# Nanobody substitutions against a KTSC domain-containing protein from Agrilactobacillus composti

Target: MIQLIELKLLSQSGNIVTYEFIVESEQRGQVQYNFESGQYRVEQQTITKYPTSYLVHLIAKLAEFSNLNQFPNSYTIAWY

Starting nanobody (numbered sequentially, not by an antibody scheme): QVQLQESGGGLVQPGGSLRLSCAASGSSISYLLLGWYRQPPGKQREWVATIDEDGEAAYADSVKGRFAISRDNAKNTVYLQMNDLKPEDTAVYYCNAGSDTEQSWGQGTQVTVSS

Structure prediction before any mutation:
């Protein structure tokens, strides 16, 4: 079964990008990622906690964007 | 607050291997997301690898198949096994550990790949 996180770029200011994310089309949140340091902050709109594999894939994808210096306006993360 | 200290860096020839360690103190890493980053000379810090509490790992394309991140919760330590090293792997390597809202960083360890 494929797991999904959908991303939408909300803003970029200084060294920080902010994305809205939607886990499995159900749980919404925002993530701020500092592409200079690798520091991040994740805030979710609901109290339901998904497995940490979702956090790993979210952060790894943002880190990949940072490595490429390319921050798409929308993206869908998918894994098995 | 977790405190992190890297070790295991050094000078190595191309094709060689090194194992980096990152010892944590102050609190347990058992439920933390752990990572390795590196900063090549004159470049921005870049992500290398991340591992979650269950051991699921992700890697930058440039290191896939050559590097392996692991964690030993009993020793409160995260590792980076680096094989088939290349000159472009030369950098200061930093570990980090944290929750979804707060991360701590080590001081870095120098890895130099040169003939």
């Amino acid at each position: 079964m494929i797991q999904l996180i959908e991303l939408k770029l909300l803003s970029q200011s200084g060294n920080i990008v902010t994305y809205e994310f939607i886990v499995e089309s159900e749980q919404r949140g925002q993530v701020q990622y500092n592409f200079e340091s690798g520091q991040y902050r994740v805030e979710q709109q609901t109290i339901t906690k998904y497995p940490t594999s979702y956090l790993v894939h979210l952060i790894a994808k943002l880190a990949e964007f940072s490595n490429l210096n390319q921050f798409p306006n929308s993206y869908t993360i998918a894994w098995y | 607050q977790v405190q992190l200290q890297e070790s295991g860096g050094g000078l190595v020839q191309p094709g060689g291997s090194l194992r980096l360690s990152c010892a944590a103190s102050g609190s347990s890493i058992s439920y933390l997301l752990l990572g390795w980053y590196r900063q090549p000379p004159g470049k921005q810090r870049e992500w290398v690898a991340t591992i979650d509490e269950d051991g699921e790992a992700a890697y930058a394309d440039s290191v896939k198949g050559r590097f392996a991140i692991s964690r030993d919760n009993a020793k409160n330590t995260v590792y980076l096994q680096m094989n088939d090293l290349k000159p472009e792997d030369t950098a200061v390597y930093y570990c980090n550990a944290g929750s979804d809202t707060e991360q701590s960083w080590g001081q870095g360890t120098q890895v130099t790949v040169s003939s």

All structures and binding effects here were computed, so treat them as plausible guesses rather than measurements.

## 1. L32R and L33I

Against the target, L32R with L33I made for a worse predicted binder than the starting design, which remained the baseline. In the binder's CDR1, position 32 made no stable contact either way. L33 had rested on the target's helix at L55, V56 and I59, and isoleucine lost I59, perhaps because its earlier branching shortened its reach. Hydrogen bonds to the target's T52 and Q39 also disappeared.

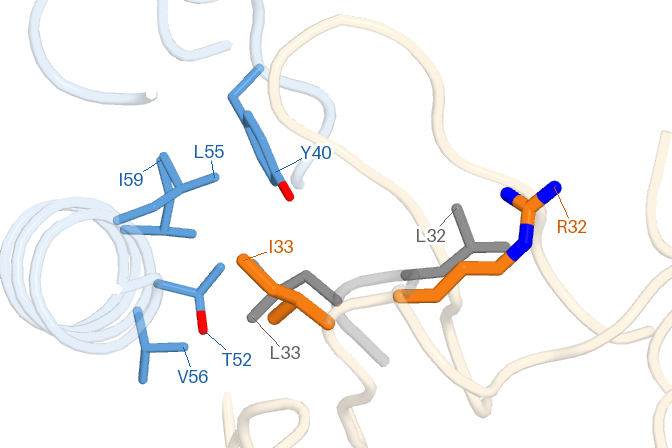
L33I and L32R near target L55, V56 and I59, with old side chains gray, new ones orange and target residues blue. Here and below, any dashes link polar atoms that lie close in one sampled model; some don't hold up in repeat predictions, and the text doesn't count them.

## 2. T50Q and T101S

The short version for T50Q with T101S: likely much worse binding. The binder's T50, in CDR2, had only grazed target V56, while T101 in CDR3 had leaned on target R41. Serine lacks threonine's methyl group, but the mutant had no reliable pose in which to check whether that mattered.

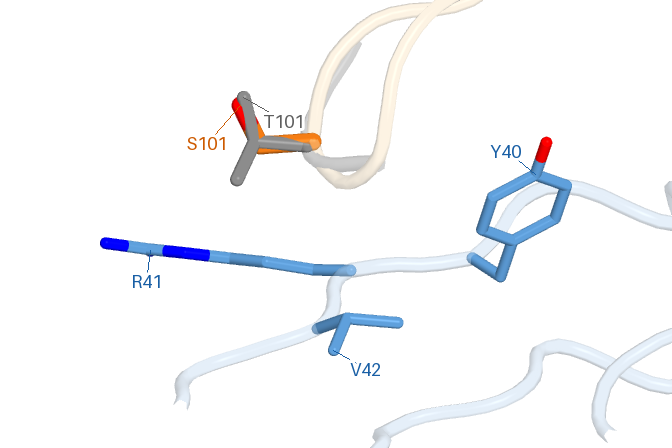
T101S beside target Y40, R41 and V42.

## 3. T50Q, D52S and T101M

It seemed that the modelled T50Q, D52S and T101M variant bound less strongly than the baseline. The binder's Q50 reached target V56 and I59, and M101 still lay against target R41. However, S52 in CDR2 lost aspartate's hydrogen bonds to target T52 and the S53 backbone. Serine may have been too short to bond there.

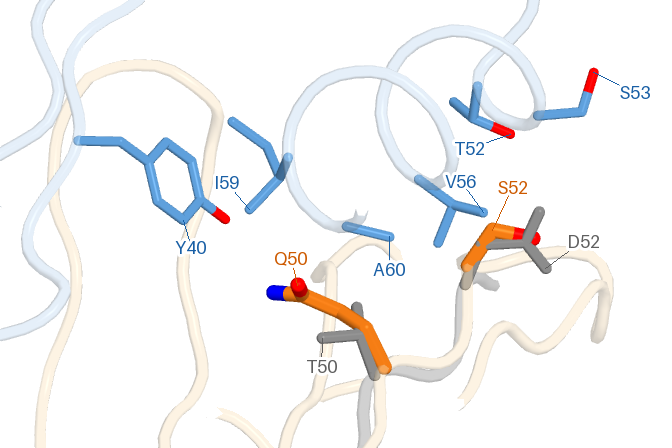
D52S and T50Q near target T52, S53, V56 and I59.

## 4. A58S, S99G and Q103E

The predicted effect of A58S, S99G and Q103E was strongly unfavorable, with no dependable pose. The binder's A58 and S99 had been marginal contacts, whereas Q103 in CDR3 had hydrogen-bonded to target Q39 and the Y40 backbone. Glutamate removes a hydrogen-bond donor and glycine loosens a loop, so either could have contributed.

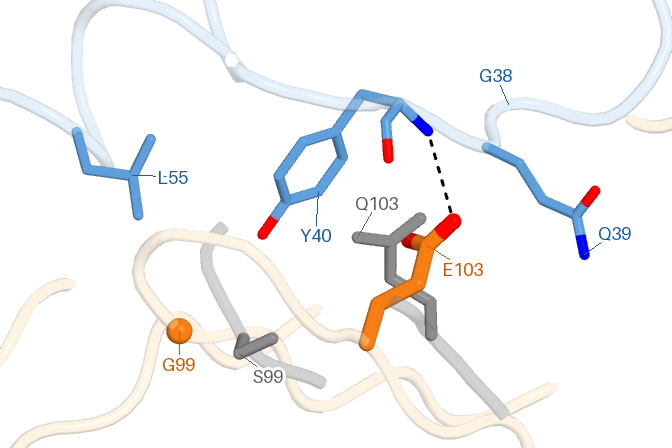
Q103E and S99G near target G38, Q39 and Y40.

## 5. L33M, E56Y and Q103S

For L33M, E56Y and Q103S, the prediction was essentially no effect, so the baseline stayed. The binder's M33, flexible and hydrophobic, preserved leucine's contacts. Y56 in CDR2 traded a hydrogen bond with target H57 for contact with target V56. S103 gave up glutamine's bonds but found the backbone of target S37. Gains and losses may have cancelled.

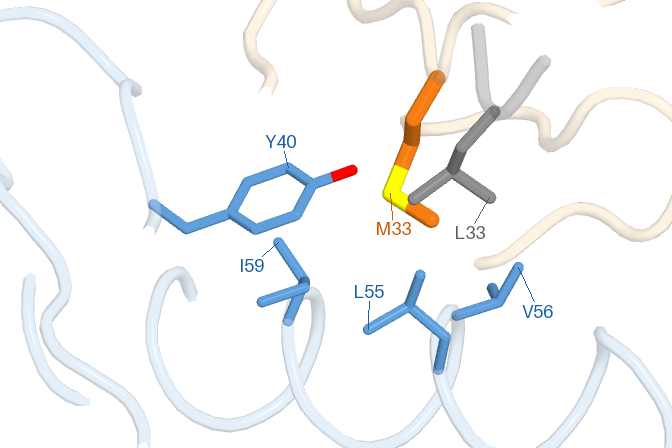
L33M against target L55, V56 and I59.

## 6. D52W and D100V

Against the target, D52W with D100V made for a far worse predicted binder, which could not be placed with confidence. Tryptophan put a bulky ring where the binder's D52 had bonded to target T52 and S53. D100 in CDR3 had paired backbone to backbone with target V42 and touched target L55. Either site could have been disturbed.

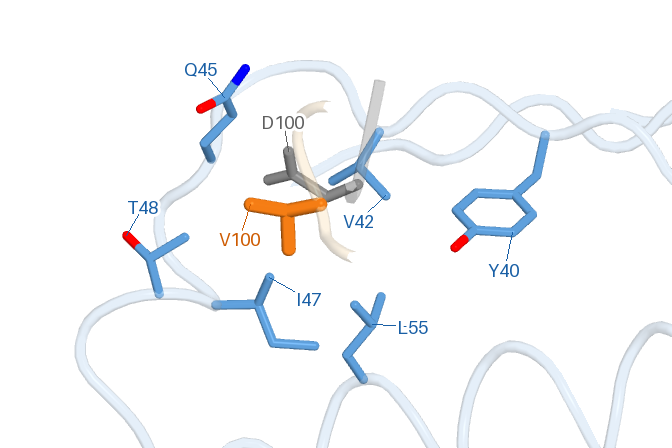
D100V near target V42 and L55.

## 7. T50Q, G98S and D100A

In short, T50Q, G98S and D100A likely meant much worse binding, and no trustworthy pose emerged. The binder's G98 had just brushed target Y40, and serine may have crowded that spot or restricted CDR3. Alanine could in principle keep D100's backbone bond to target V42, and Q50 had docked in mutant 3, so the cause remained uncertain.

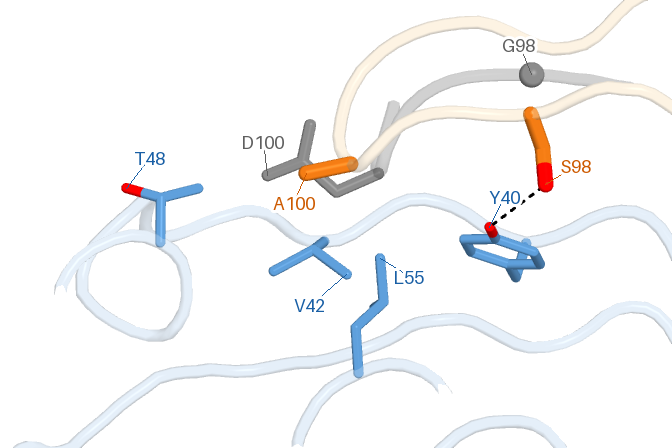
D100A and G98S near target Y40, V42 and L55.

## 8. T50Y and E53K

The T50Y and E53K variant appeared, in the prediction, to bind far more strongly, and it became the baseline. Where the binder's threonine had hardly reached target V56, Y50 packed against target Y40, I59 and A60. An aromatic ring plausibly suited this largely hydrophobic patch between strand and helix. The binder's framework Y37 also gained a hydrogen bond to target Y33, and its S99 a backbone bond to target Y40.

In CDR2, K53 touched target T52 just as glutamate had. The contacts pointed toward the tyrosine, but the charge reversal could also have helped.

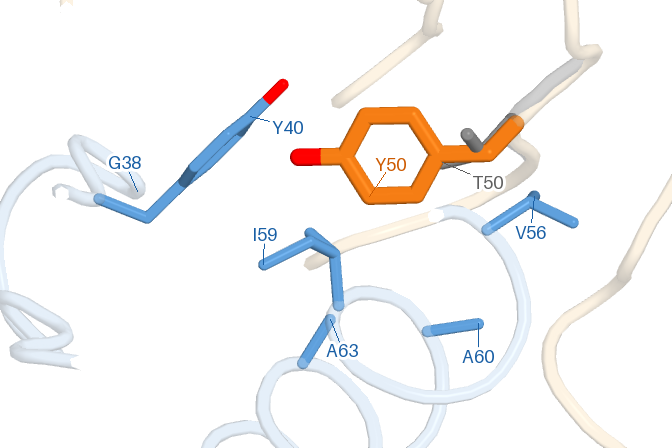
T50Y among target Y40, V56, I59 and A60.

## 9. D52E and S99T

The computed effect of D52E with S99T was favorable, and both were carried forward. The binder's E52 kept the hydrogen bond to target T52 and the contact with V56, but lost the bond to the S53 backbone. T99 preserved the backbone bond to target Y40. The binder's framework R45 gained contact with target S37, while its D54 and E56 lost contacts. These exchanges did not clearly explain the gain.

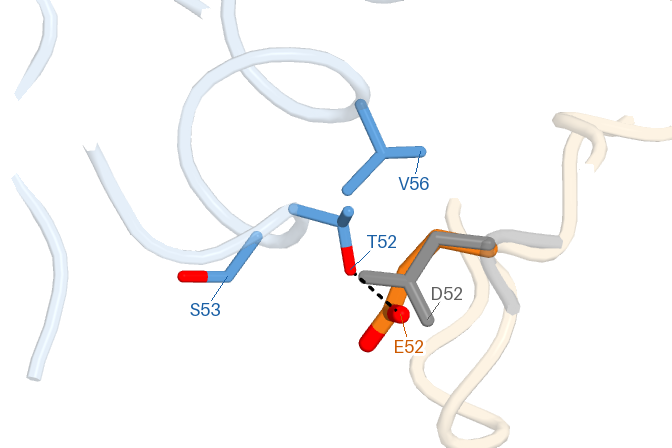
D52E beside target T52, S53 and V56.

## 10. D54N and D100W

For D54N with D100W, the prediction was very unfavorable. The binder's N54 lost a faint contact with target T52. W100 spread across target V42, I47, T48, Y54 and L55 and bonded to the target's Y50 backbone, but the backbone pairing with V42 vanished. So did the binder's hydrogen bonds from R45 to target S37 and from Q103 to target Q39. The large ring may have displaced CDR3, costing more than the added surface was worth.

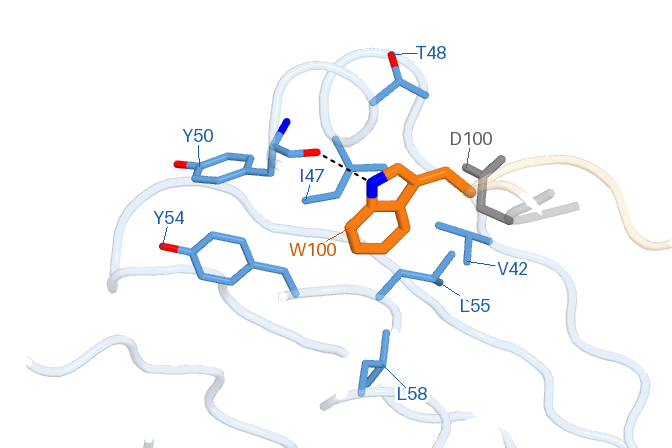
D100W among target V42, I47, T48, Y50, Y54 and L55.

## 11. E52D and Q103L

Against the target, E52D with Q103L made for a weaker predicted binder. The binder's D52 recovered its bond to the target's S53 backbone. L103 lay against target G38 and Q39 and bonded through its backbone, but its nonpolar side chain could not replace glutamine's hydrogen bonds. The binder's L33 also shifted from target L55 and I59 toward Y40, suggesting a change in seating.

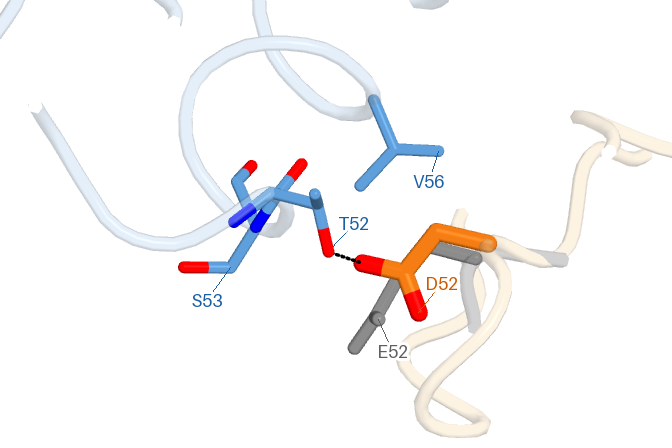
E52D beside target T52, S53 and V56.

## 12. G98L and D100S

The short version for G98L with D100S: probably far worse binding, with no credible pose. Leucine added bulk where the binder's glycine had skimmed target Y40, while serine shortened the side chain beside target V42 and L55. Together with mutant 7, this hinted that position 98 had little room, although position 100 changed both times.

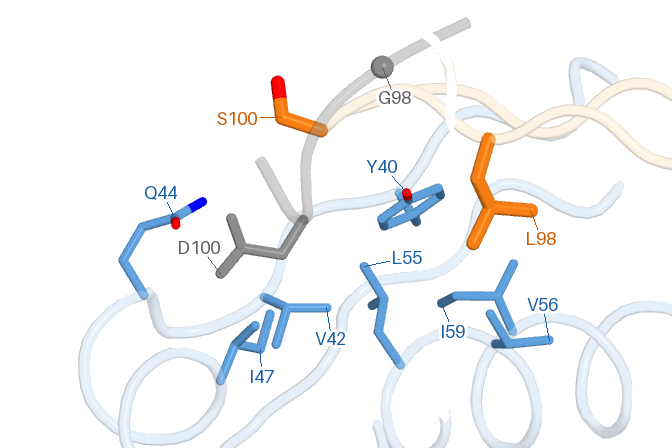
D100S and G98L near target Y40, V42 and L55.

## 13. E52Q and D100Y

It seemed that the modelled E52Q and D100Y variant bound more weakly than the baseline. The binder's Q52 still hydrogen-bonded to target T52 but lost its charge and its packing on that residue. Y100 kept the backbone pairing with target V42 and added contacts with I47 and T48. Again an aromatic residue here brought more contact without a better result, though E52Q could have been responsible.

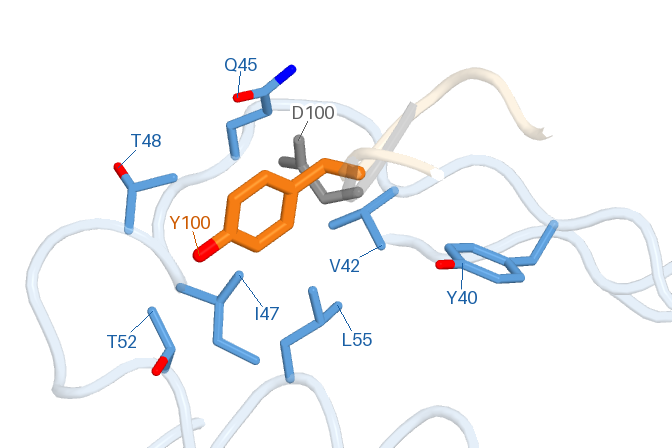
D100Y near target V42, I47, T48 and L55.

## 14. D100S and E102Y

The predicted effect of D100S with E102Y was about neutral, and neither was kept. The binder's S100 retained aspartate's contacts and added a hydrogen bond to target Q45, while its T99 lost the backbone bond to target Y40. Position 102 only grazed target Q39 with either residue. Position 100 apparently did not need a charge, which made G98L the likelier problem in mutant 12.

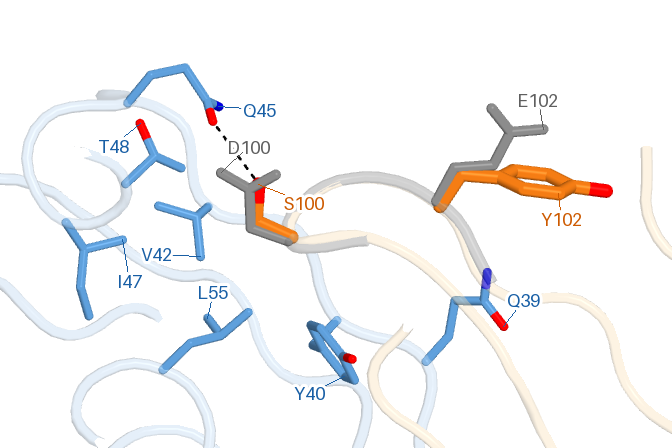
D100S and E102Y near target Q39, V42, Q45 and L55.

## 15. K53Q and Q103H

For K53Q with Q103H, the prediction was strongly unfavorable, and no convincing complex formed. Glutamine removed the binder's positive charge beside target T52. At binder position 103, a rigid histidine ring may have been unable to reproduce the bonds to target Q39 and Y40. The two effects could not be separated.

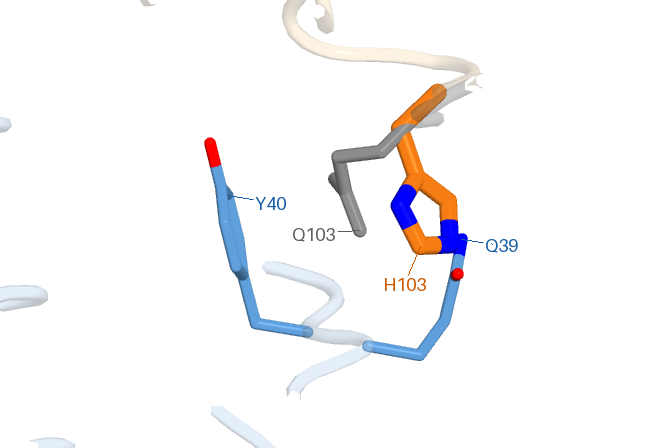
Q103H, laid onto the earlier design's pose, beside target Q39 and Y40.

## 16. Y31D, D54E and D100P

Against the target, Y31D, D54E and D100P made for a better predicted binder, and all three entered the baseline. Binder position 31 in CDR1 had no lasting contact before or after, and position 54 still only brushed target T52. P100 kept the backbone bond to target V42 and the packing on V42 and L55. The binder's E52 gained contact with target S53, while its T99 lost the bond to target Y40.

Proline may have held CDR3 in a suitable shape while offering a nonpolar ring to hydrophobic neighbors. The contacts changed too little to confirm that.

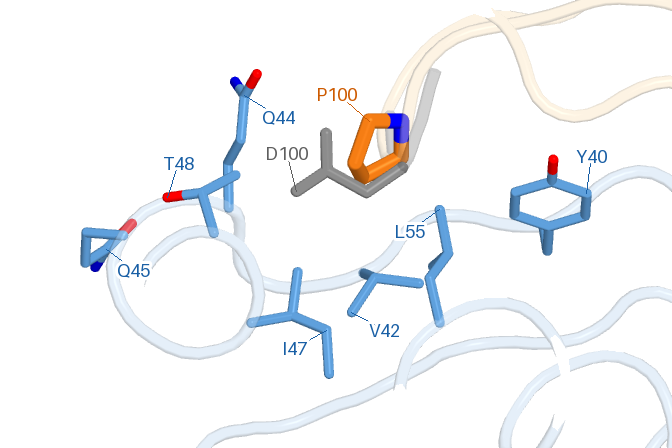
D100P beside target V42 and L55.

## 17. Y50T, E52D and P100R

In short, Y50T, E52D and P100R likely meant much worse binding. Back at threonine, binder position 50 lost target Y40, I59 and A60, and the binder's Y37 lost its bond to target Y33. D52 regained the bond to the target's S53 backbone, and R100 added bonds to the target's V42 and E43 backbone. Those polar gains apparently could not compensate. The losses mirrored the gains of mutant 8, supporting a major role for the tyrosine.

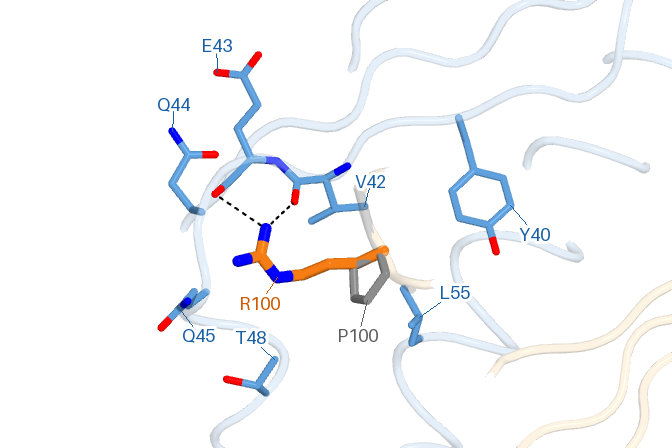
P100R near target V42, E43, Q45 and L55.

## 18. G98L, P100L and Q103N

The G98L, P100L and Q103N variant appeared, in the prediction, to bind far less strongly, and its pose was unreliable. These binder substitutions added bulk near target Y40, removed proline's constraint beside target V42, and shortened the amide that had bonded to target Q39. Any could have hurt, but every mutant that replaced G98 had lost its pose.

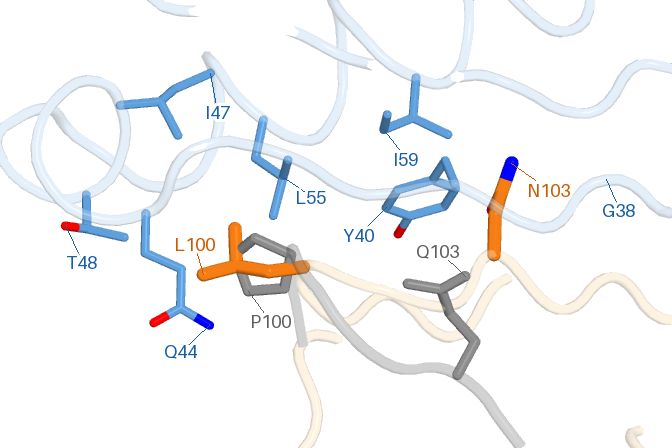
P100L and Q103N near target G38, Y40 and L55.

## 19. K53E and P100R

The computed effect of K53E with P100R was unfavorable, so the baseline stood. The binder's E53 still touched target T52, and R100 kept proline's contacts with target V42 and L55. Contacts therefore did not explain the drop, though charge or loop flexibility might. The decline was milder than in mutant 17, which shared R100 but lacked the binder's Y50 and E52.

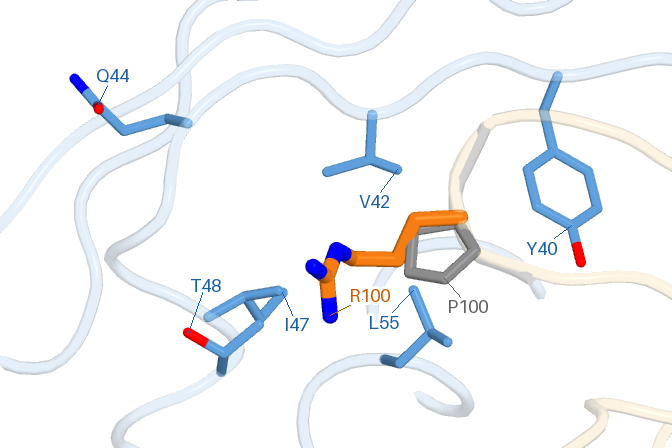
P100R near target V42 and L55.

## What the predictions favor for this target

The best design was mutant 16, carrying Y31D, T50Y, D52E, E53K, D54E, S99T and D100P. It had a confidently modelled interface and was predicted to bind far better than the starting nanobody.

Final sequence: QVQLQESGGGLVQPGGSLRLSCAASGSSISDLLLGWYRQPPGKQREWVAYIEKEGEAAYADSVKGRFAISRDNAKNTVYLQMNDLKPEDTAVYYCNAGTPTEQSWGQGTQVTVSS

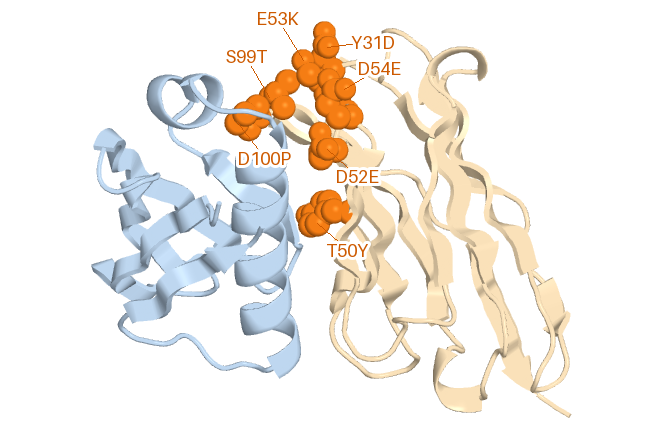
The whole final complex, with the target pale blue, the binder pale orange and side chains that differ from the start as orange spheres.

The predictions favored hydrophobic coverage of target Y40, L55, V56, I59 and A60, supplied by tyrosine at binder position 50 and leucine, or possibly methionine, at 33. Near target T52, they favored a hydrogen-bonding acid at binder position 52, with glutamate beside K53 in the best combination. The binder's E56 bonded to target H57. Its framework residues Y37, R45, W47 and W105, never varied, covered target Y33, S37 to Q39, and the helix from A60 to N67.

Along the target's strand, the predictions favored glycine at binder position 98, a compact residue such as proline at 100 that kept the backbone bond to target V42, and glutamine at 103 for target Q39 and Y40. The changes to avoid were a side chain at 98, large residues at 100, loss of hydrogen bonding at 52 or 103, and loss of the ring at 50. Every substitution was tested alongside others, so these preferences remain inferences from combinations.